# Mutating a minibinder against a bacterial HEPN domain protein

The target is a bacterial HEPN domain-containing protein, possibly a single domain of it. The site is mostly helical, with nonpolar residues such as I83, F86 and M91 among the charged R66, R80 and D87, and it extends into a loop running from L95 to E101.

Target sequence: MKDYTRKLLDKAMDTIESAGILLDHGKTDAAAGRAYYALFYVAEALLNEKGFQYSKHGDVIGAYGREFSKTKLLDQRFHRWLISGFDTRQMGDYLVDTNIEAALVSSMILQAREFLEAAREYLNKQATSQ

The starting minibinder, 66 residues long: MIRIVAIALQNKEGKLSAEFFEVEDDEEMERTIRDVAKAAGNKATILYAFLYTFDDDGNLSQKRII

In silico complex, binder last:
């Protein structure tokens, strides 16, 4: 596992924990943003192990879909969660008086945790196969 | 190809939620939006809806439906 990939996975974990703290304090918009970034960091970590880096969110999400979802190397629900997480973050960014429901953010945090666990398991198997 | 319709809802208290559905075509998308609106009744309104598509070349696109 590359050093930067490990840093991205660690960042995803820290970001999931931050999202939980924000949600517990009723900061649902900020928590949603953190939950999305956790999903995003996991996708970046997986792509970095294949030698892919991108500057735009859409490029990361699209490349993740091509490399891991279309190929069925990982469950296709994770690609859907990247897309839905991106949409939910935009909701919080574009609406001045938003208050995103806590249940939606709670599900995003669970999704980010599941994606992180699957990515770590996938990458550990790749390392032991070498 | 993946097509996801994202439907943003706002309740009477101003709280936002979202529902996400994978749809095969525009007919299913339109039916899904109507079903969500019907289920929401007078408790919430659809604020906006986007269609996200992932094509065979790996491009993600976003189209506003509502």
């Amino acid at each position: 596992m590359k050093d930067y990939t490990r840093k991205l996975l660690d960042k995803a974990m820290d970001t999931i924990e931050s999202a939980g703290i924000l949600l517990d304090h009723g900061k649902t918009d900020a928590a949603a943003g953190r939950a999305y970034y956790a999903l995003f960091y996991v996708a970046e970590a997986l792509l970095n192990e294949k030698g892919f880096q991108y500057s735009k969110h859409g490029d990361v999400i699209g490349a993740y879909g091509r490399e891991f979802s279309k190929t069925k190397l990982l469950d296709q629900r994770f690609h859907r969660w990247l897309i839905s997480g991106f949409d939910t973050r935009q909701m919080g960014d574009y609406l001045v008086d938003t208050n995103i429901e806590a249940a939606l953010v709670s599900s995003m945090i669970l999704q980010a945790r599941e994606f992180l666990e699957a990515a770590r398991e996938y990458l550990n198997k790749q390392a032991t196969s070498q | 190809m993946i097509r996801i319709v994202a439907i943003a809802l706002q309740n009477k208290e101003g709280k936002l939620s979202a529902e996400f559905f994978e749809v095969e075509d525009d007919e299913e998308m339109e039916r899904t939006i109507r079903d969500v609106a019907k289920a929401a009744g007078n408790k919430a309104t659809i604020l906006y809806a986007f269609l996200y598509t992932f094509d065979d070349d790996g491009n993600l696109s976003q189209k506003r439906i509502i």

All structures and binding effects described here are computed predictions, not measurements. Each design is made from, and compared with, the best so far, called the incumbent.

## Design 1

What does A18M+Q62N do to binding?

Result: It is predicted to impair binding severely. Beforehand, binder A18 grazes target M91 and L104, and binder Q62 hydrogen-bonds to target Q90. The variant cannot be placed reliably on the target, so its contacts offer no explanation and neither mutation can be singled out.

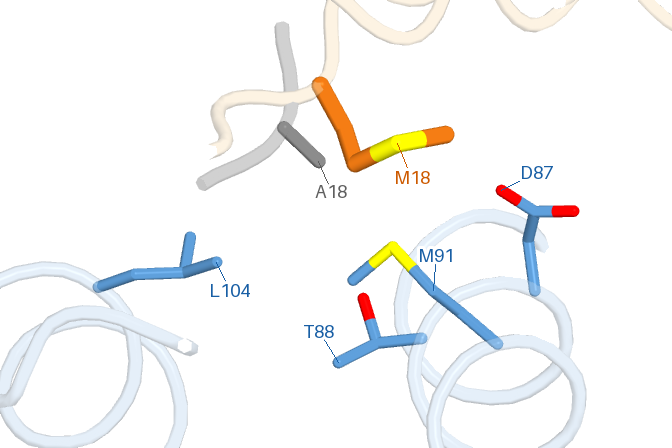
A18M near target D87, T88, M91 and L104, with the old side chain gray, the new one orange and target residues blue. Each close-up shows one of several predicted models, with close polar atoms joined by dashes; the description keeps to bonds found in a majority of the models.

## Design 2

How does K15T+L60I affect complex formation?

Result: Complex formation is predicted to be essentially unaffected. Threonine rests against target E101 as lysine does. Binder position 60 trades target I61 and I83 for G58, and binder Q62 loses its hydrogen bond to target Q90, at no evident net cost.

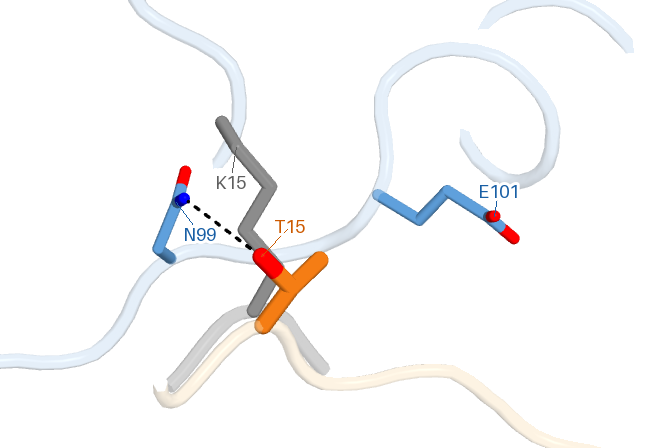
K15T beside target N99 and E101.

## Design 3

How does F54V look for binding?

Result: Very promising: predicted binding improves greatly, and this becomes the incumbent. In strand 3, binder F54 lies against target G62, G65, R66 and H79. Valine keeps only H79, while binder D56 settles against target K70. The ring may have crowded this spot, with a smaller side chain letting the binder seat better.

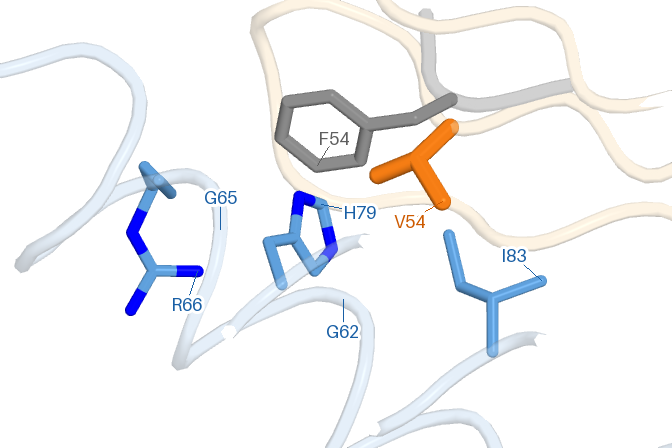
F54V among target G62, G65, R66, H79 and I83.

## Design 4

Does E22N improve binding to the target?

Result: No, predicted binding is far worse. Binder E22, in strand 2, forms a salt bridge with target R80, which the shorter, neutral asparagine hardly reaches. Binder D56 also slips off target K70. Losing the charge pair is the likely cause.

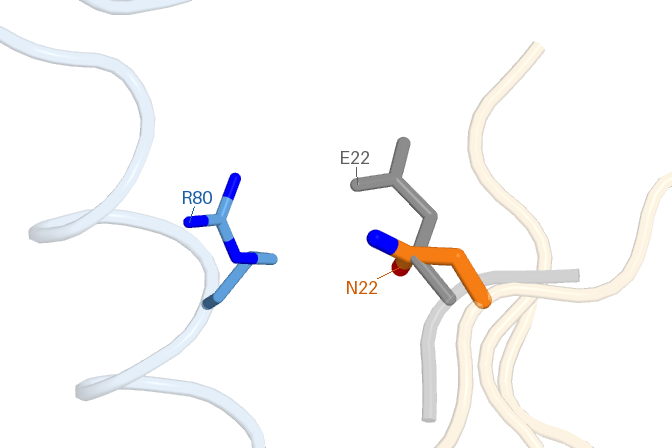
E22N opposite target R80.

## Design 5

What does Q10R+L47A do to binding?

Result: It enhances predicted binding, and both mutations are carried forward. Binder Q10, in strand 1, has no lasting target contact, whereas the longer arginine hydrogen-bonds to the backbone of target D97. Alanine at 47 sits against target L95, which leucine only brushes.

Binder N11 and Y48 gain hydrogen bonds to target E101 and D87 respectively, while binder Y52 loses one to target Q90. Either mutation, or both, could account for the gain.

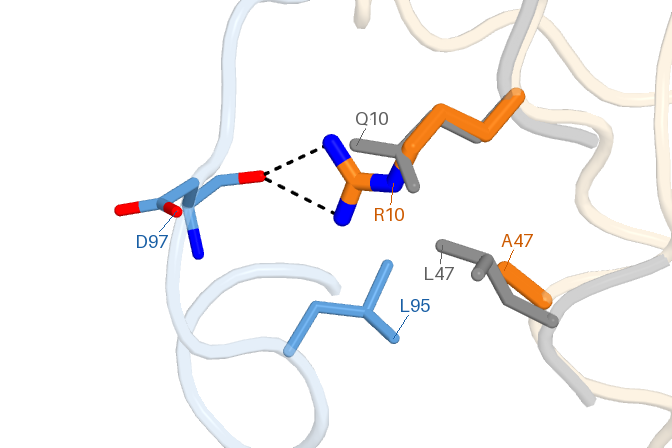
Q10R+L47A with target L95 and D97.

## Design 6

How does F50Y affect complex formation?

Result: Complex formation is predicted to be disfavoured. Binder F50, in strand 3, leans on target Y94; tyrosine gives this up and only skims target D87. Binder R10 loses its hydrogen bond, and binder L16 and A47 leave target L95. Accommodating the added hydroxyl may shift the binder along the target loop.

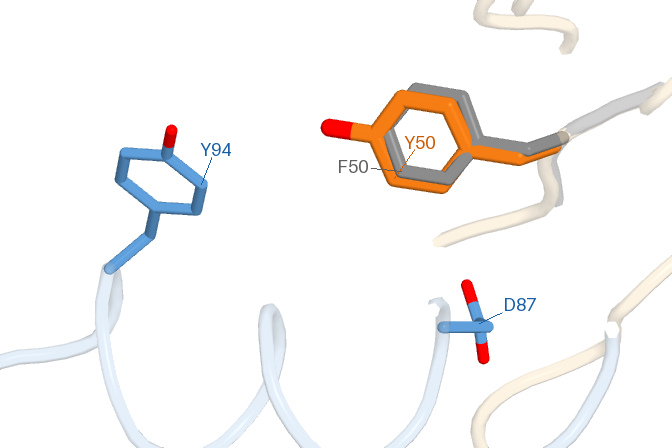
F50Y near target D87 and Y94.

## Design 7

How does Y52L+D57Y look for binding?

Result: Very poor; modelled binding deteriorates sharply. Binder Y52 contacts target I83, F86 and D87 and hydrogen-bonds to the last. Leucine, lacking both ring and hydroxyl, loses F86 and that bond. Binder loop position 57 also loses a backbone hydrogen bond to target R66, so both mutations may contribute.

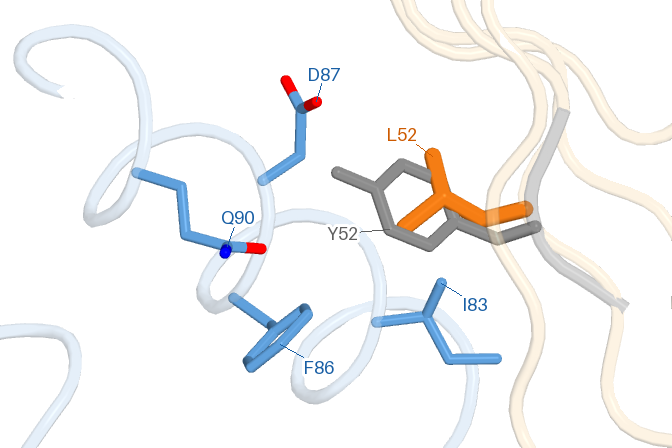
Y52L facing target I83, F86, D87 and Q90.

## Design 8

Does Y48K+F50V improve binding to the target?

Result: No, it is predicted to make binding worse. Binder Y48 hydrogen-bonds to target D87 and lies against M91 and L95. Lysine instead forms a salt bridge with D87 and touches target Y94, which binder V50 also still meets. The new charge pair apparently cannot offset the removal of two aromatic rings.

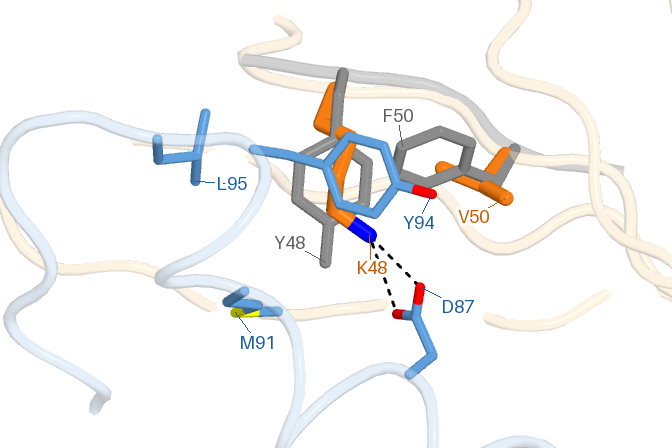
Y48K+F50V with target D87, M91, Y94 and L95.

## Design 9

What does A8M+K15Y do to binding?

Result: It impairs predicted binding. Methionine reaches target M91, which alanine scarcely touches, but binder L16 loses its own M91 contact, suggesting competition for space. Binder position 15 meanwhile moves from target E101 to N99. The two effects cannot be separated.

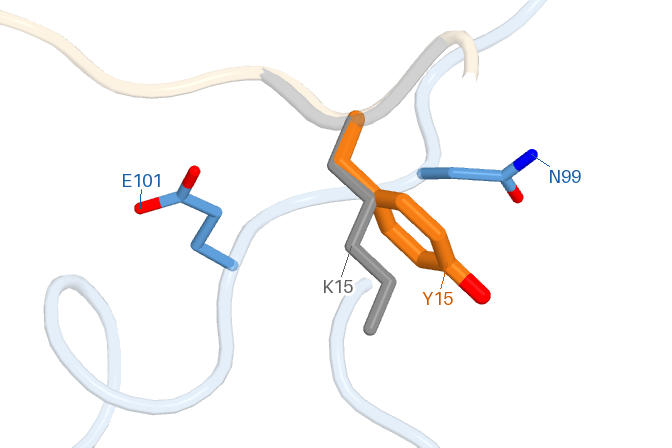
K15Y beside target N99 and E101.

## Design 10

How does Y48M affect complex formation?

Result: It is predicted to make little difference, so the incumbent stays. Methionine keeps the nonpolar contacts with target M91 and L95 but loses the hydrogen bond to D87. New hydrogen bonds, from binder R10 to the target V96 backbone and from binder Q62 to target Q90, may compensate.

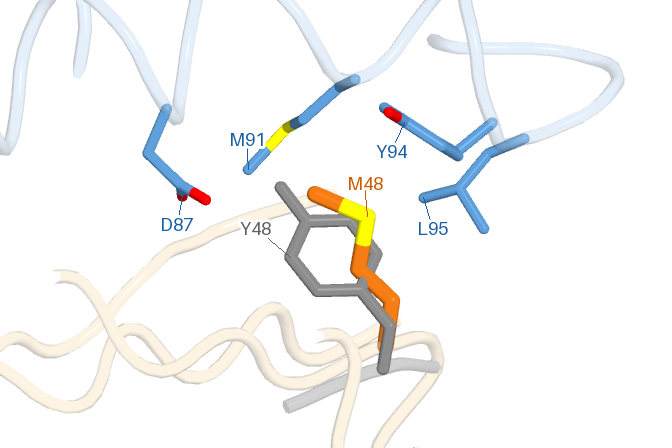
Y48M near target D87, M91, Y94 and L95.

## Design 11

How does E30K look for binding?

Result: Unremarkable, with predicted binding about the same. Position 30 is in the binder's helix, and neither side chain makes lasting contact with the target, which probably explains why reversing the charge is tolerated.

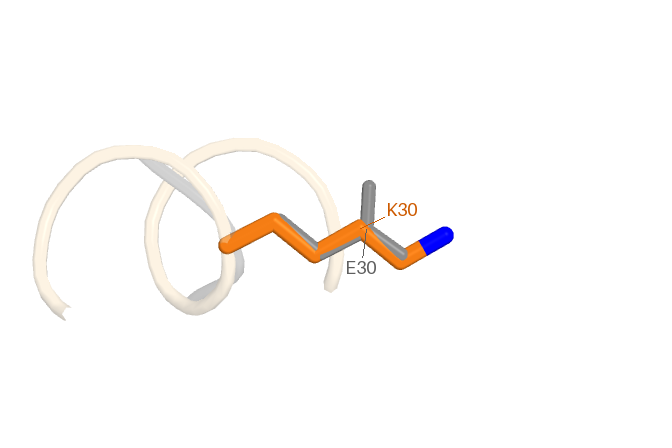
E30K, with no target residue near enough to draw.

## Design 12

Does L16V+L60F improve binding to the target?

Result: Yes, predicted binding improves, and the pair joins the incumbent. In strand 2, valine drops leucine's contact with target T98 but keeps M91, L95 and the backbone-to-backbone hydrogen bonds with N99 and E101. In strand 4, binder L60 touches only target G58, while phenylalanine also reaches I61 and F86.

Binder Y48 gains target Y94, and binder V54 gains target G62. Fuller nonpolar packing and valine's preference for strands are both plausible contributors.

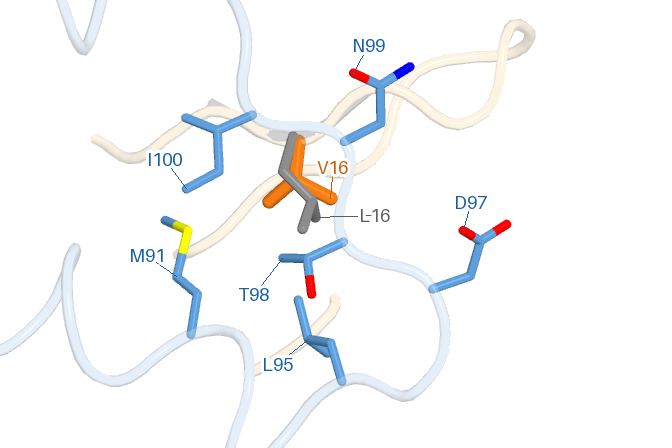
L16V alongside target M91, L95, T98 and N99.

## Design 13

What does A47F+Y52V do to binding?

Result: It is expected to impair binding greatly. Phenylalanine touches target L95 as alanine does, but binder V16 loses that contact. Valine at 52 retains only target I83, giving up F86 and the hydrogen bond to D87. As in design 7, the missing tyrosine is a suspect, though it is not changed alone.

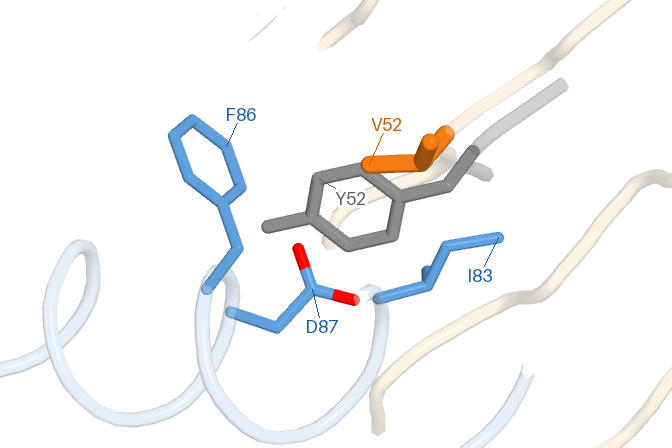
Y52V facing target I83, F86 and D87.

## Design 14

How does Y48R+F50Q affect complex formation?

Result: Complex formation is predicted to be about as favourable as before. The two rings cover target D87, M91, Y94 and L95, whereas their polar replacements make only glancing contacts. Binder Y52 and Q62 gain hydrogen bonds to target Q90, and binder A8 meets target M91, perhaps balancing the loss. The contacts do not clearly explain why design 8 fares worse.

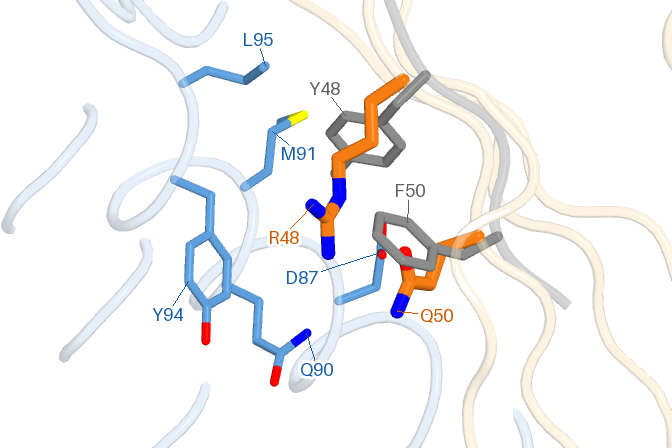
Y48R+F50Q among target D87, Q90, M91, Y94 and L95.

## Design 15

How does F60N+Q62N look for binding?

Result: Very poor; predicted binding deteriorates greatly. In the incumbent, F60 nestles against target G58, I61 and F86, and binder Q62 hydrogen-bonds to target Y94. The variant has no dependable bound arrangement. Asparagine plausibly suits the nonpolar patch badly, but Q62N also appears in design 1, which fares similarly.

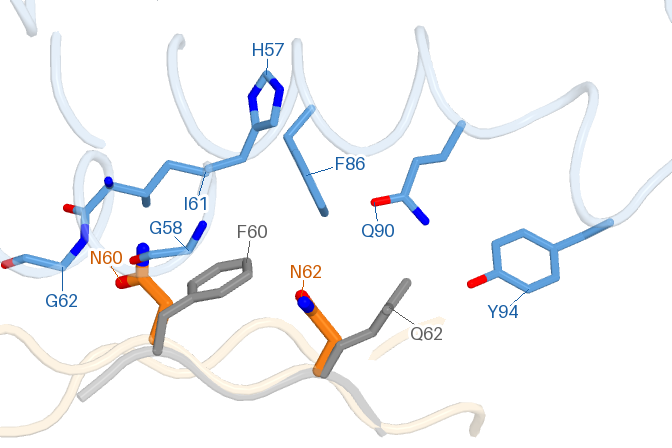
F60N+Q62N overlaid on the incumbent's pose, near target G58, I61, F86, Q90 and Y94.

## Design 16

Does I4E+N11Y improve binding to the target?

Result: No, computed binding is worse. Binder I4, in strand 1, rests on target R80 and I83; glutamate hardly engages either, despite R80's opposite charge. Tyrosine at 11 loses asparagine's hydrogen bond to target E101. Either loss could matter.

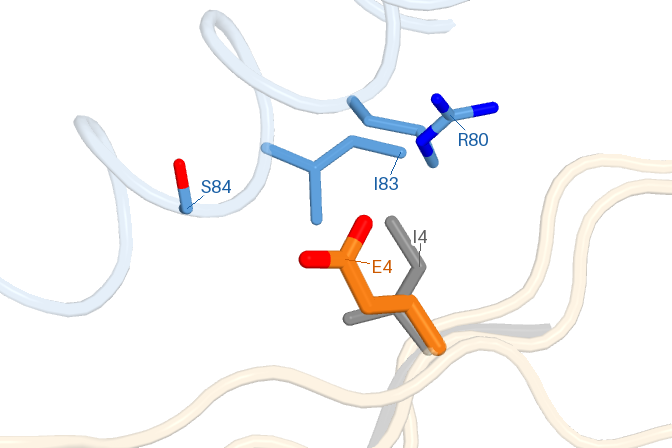
I4E near target R80, I83 and S84.

## Design 17

What does D56E+Q62K do to binding?

Result: It leaves predicted binding roughly unchanged. Binder D56 simply touches target K70, while glutamate adds a salt bridge and a backbone hydrogen bond. Lysine at 62 keeps the hydrogen bond to target Y94 and adds one to Q90. These extra polar contacts may only repay the cost of displacing water.

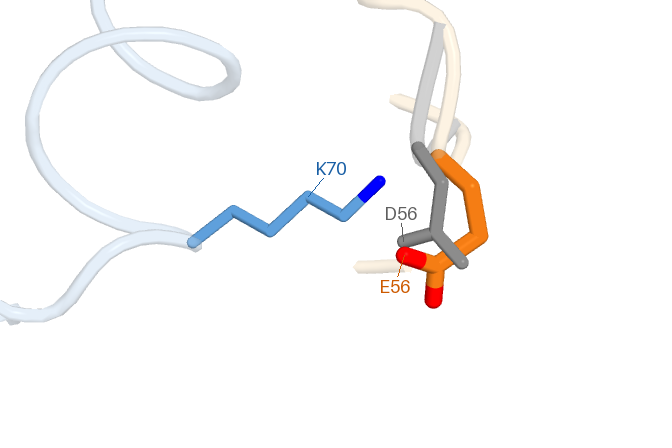
D56E beside target K70.

## Design 18

How does S17T+F20W affect complex formation?

Result: Little change is predicted. Threonine preserves serine's contact with target E101. Binder F20 lies on target S84 and D87; tryptophan keeps S84, reaches L104 and hydrogen-bonds to D87. Binder N11 loses its bond to target E101, possibly cancelling any gain.

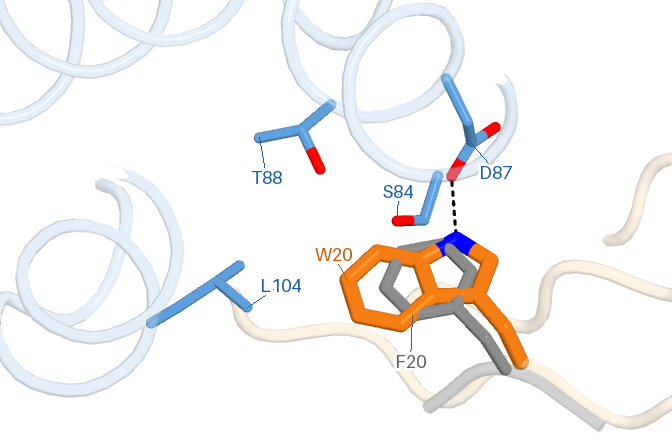
F20W with target S84, D87, T88 and L104.

## Design 19

How does G58I+R64M look for binding?

Result: Poor; predicted binding deteriorates. Isoleucine presses against target G62, A63 and R66, which the binder's glycine only grazes, and methionine loses arginine's faint contact with target Y94. Binder V54 leaves target G62, and binder D56 exchanges packing for a salt bridge with target K70. Crowding is a possible cause, though neither mutation is tested alone.

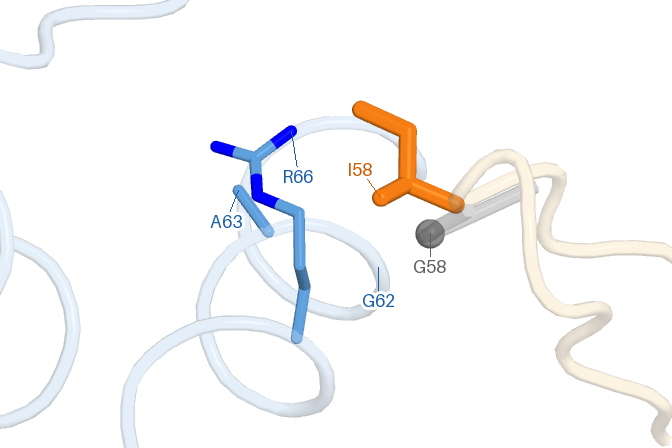
G58I against target G62, A63 and R66.

## What does this target want from a binder?

The best overall is design 12, carrying Q10R+L16V+L47A+F54V+L60F. It is predicted to bind far better than the start, with a confidently modelled interface.

Final sequence: MIRIVAIALRNKEGKVSAEFFEVEDDEEMERTIRDVAKAAGNKATIAYAFLYTVDDDGNFSQKRII

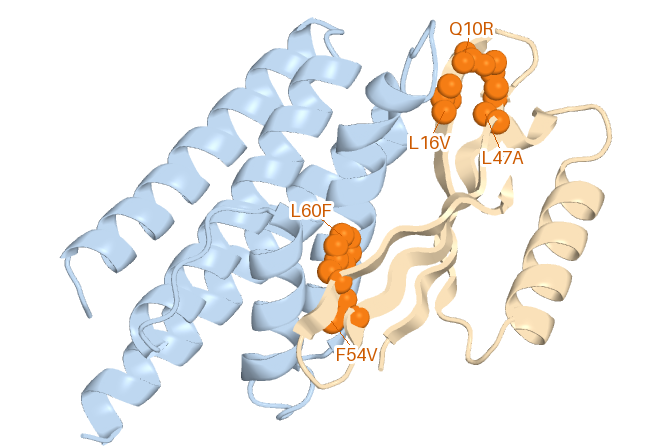
The final complex, with the target pale blue, the binder pale orange and side chains that differ from the start as orange spheres.

The predictions favour, most clearly, an acidic side chain at binder position 22 to pair with target R80, and a compact valine at binder position 54. Paired mutations suggest more tentatively that the binder benefits from Y52, spanning target I83, F86 and D87, and from nonpolar I4 and F60. Along the target loop, the favoured binder combines hydrogen bonds from R10, N11 and the V16 backbone with a small A47.

Binder positions 30 and 48 tolerate the single substitutions tried, and extra polar contacts at 56 and 62 bring no predicted gain. The predictions argue against asparagine at 22, phenylalanine at 54 and tyrosine at 50. They also suggest caution about shrinking Y52, putting asparagine at 62 or adding bulk at binder position 58.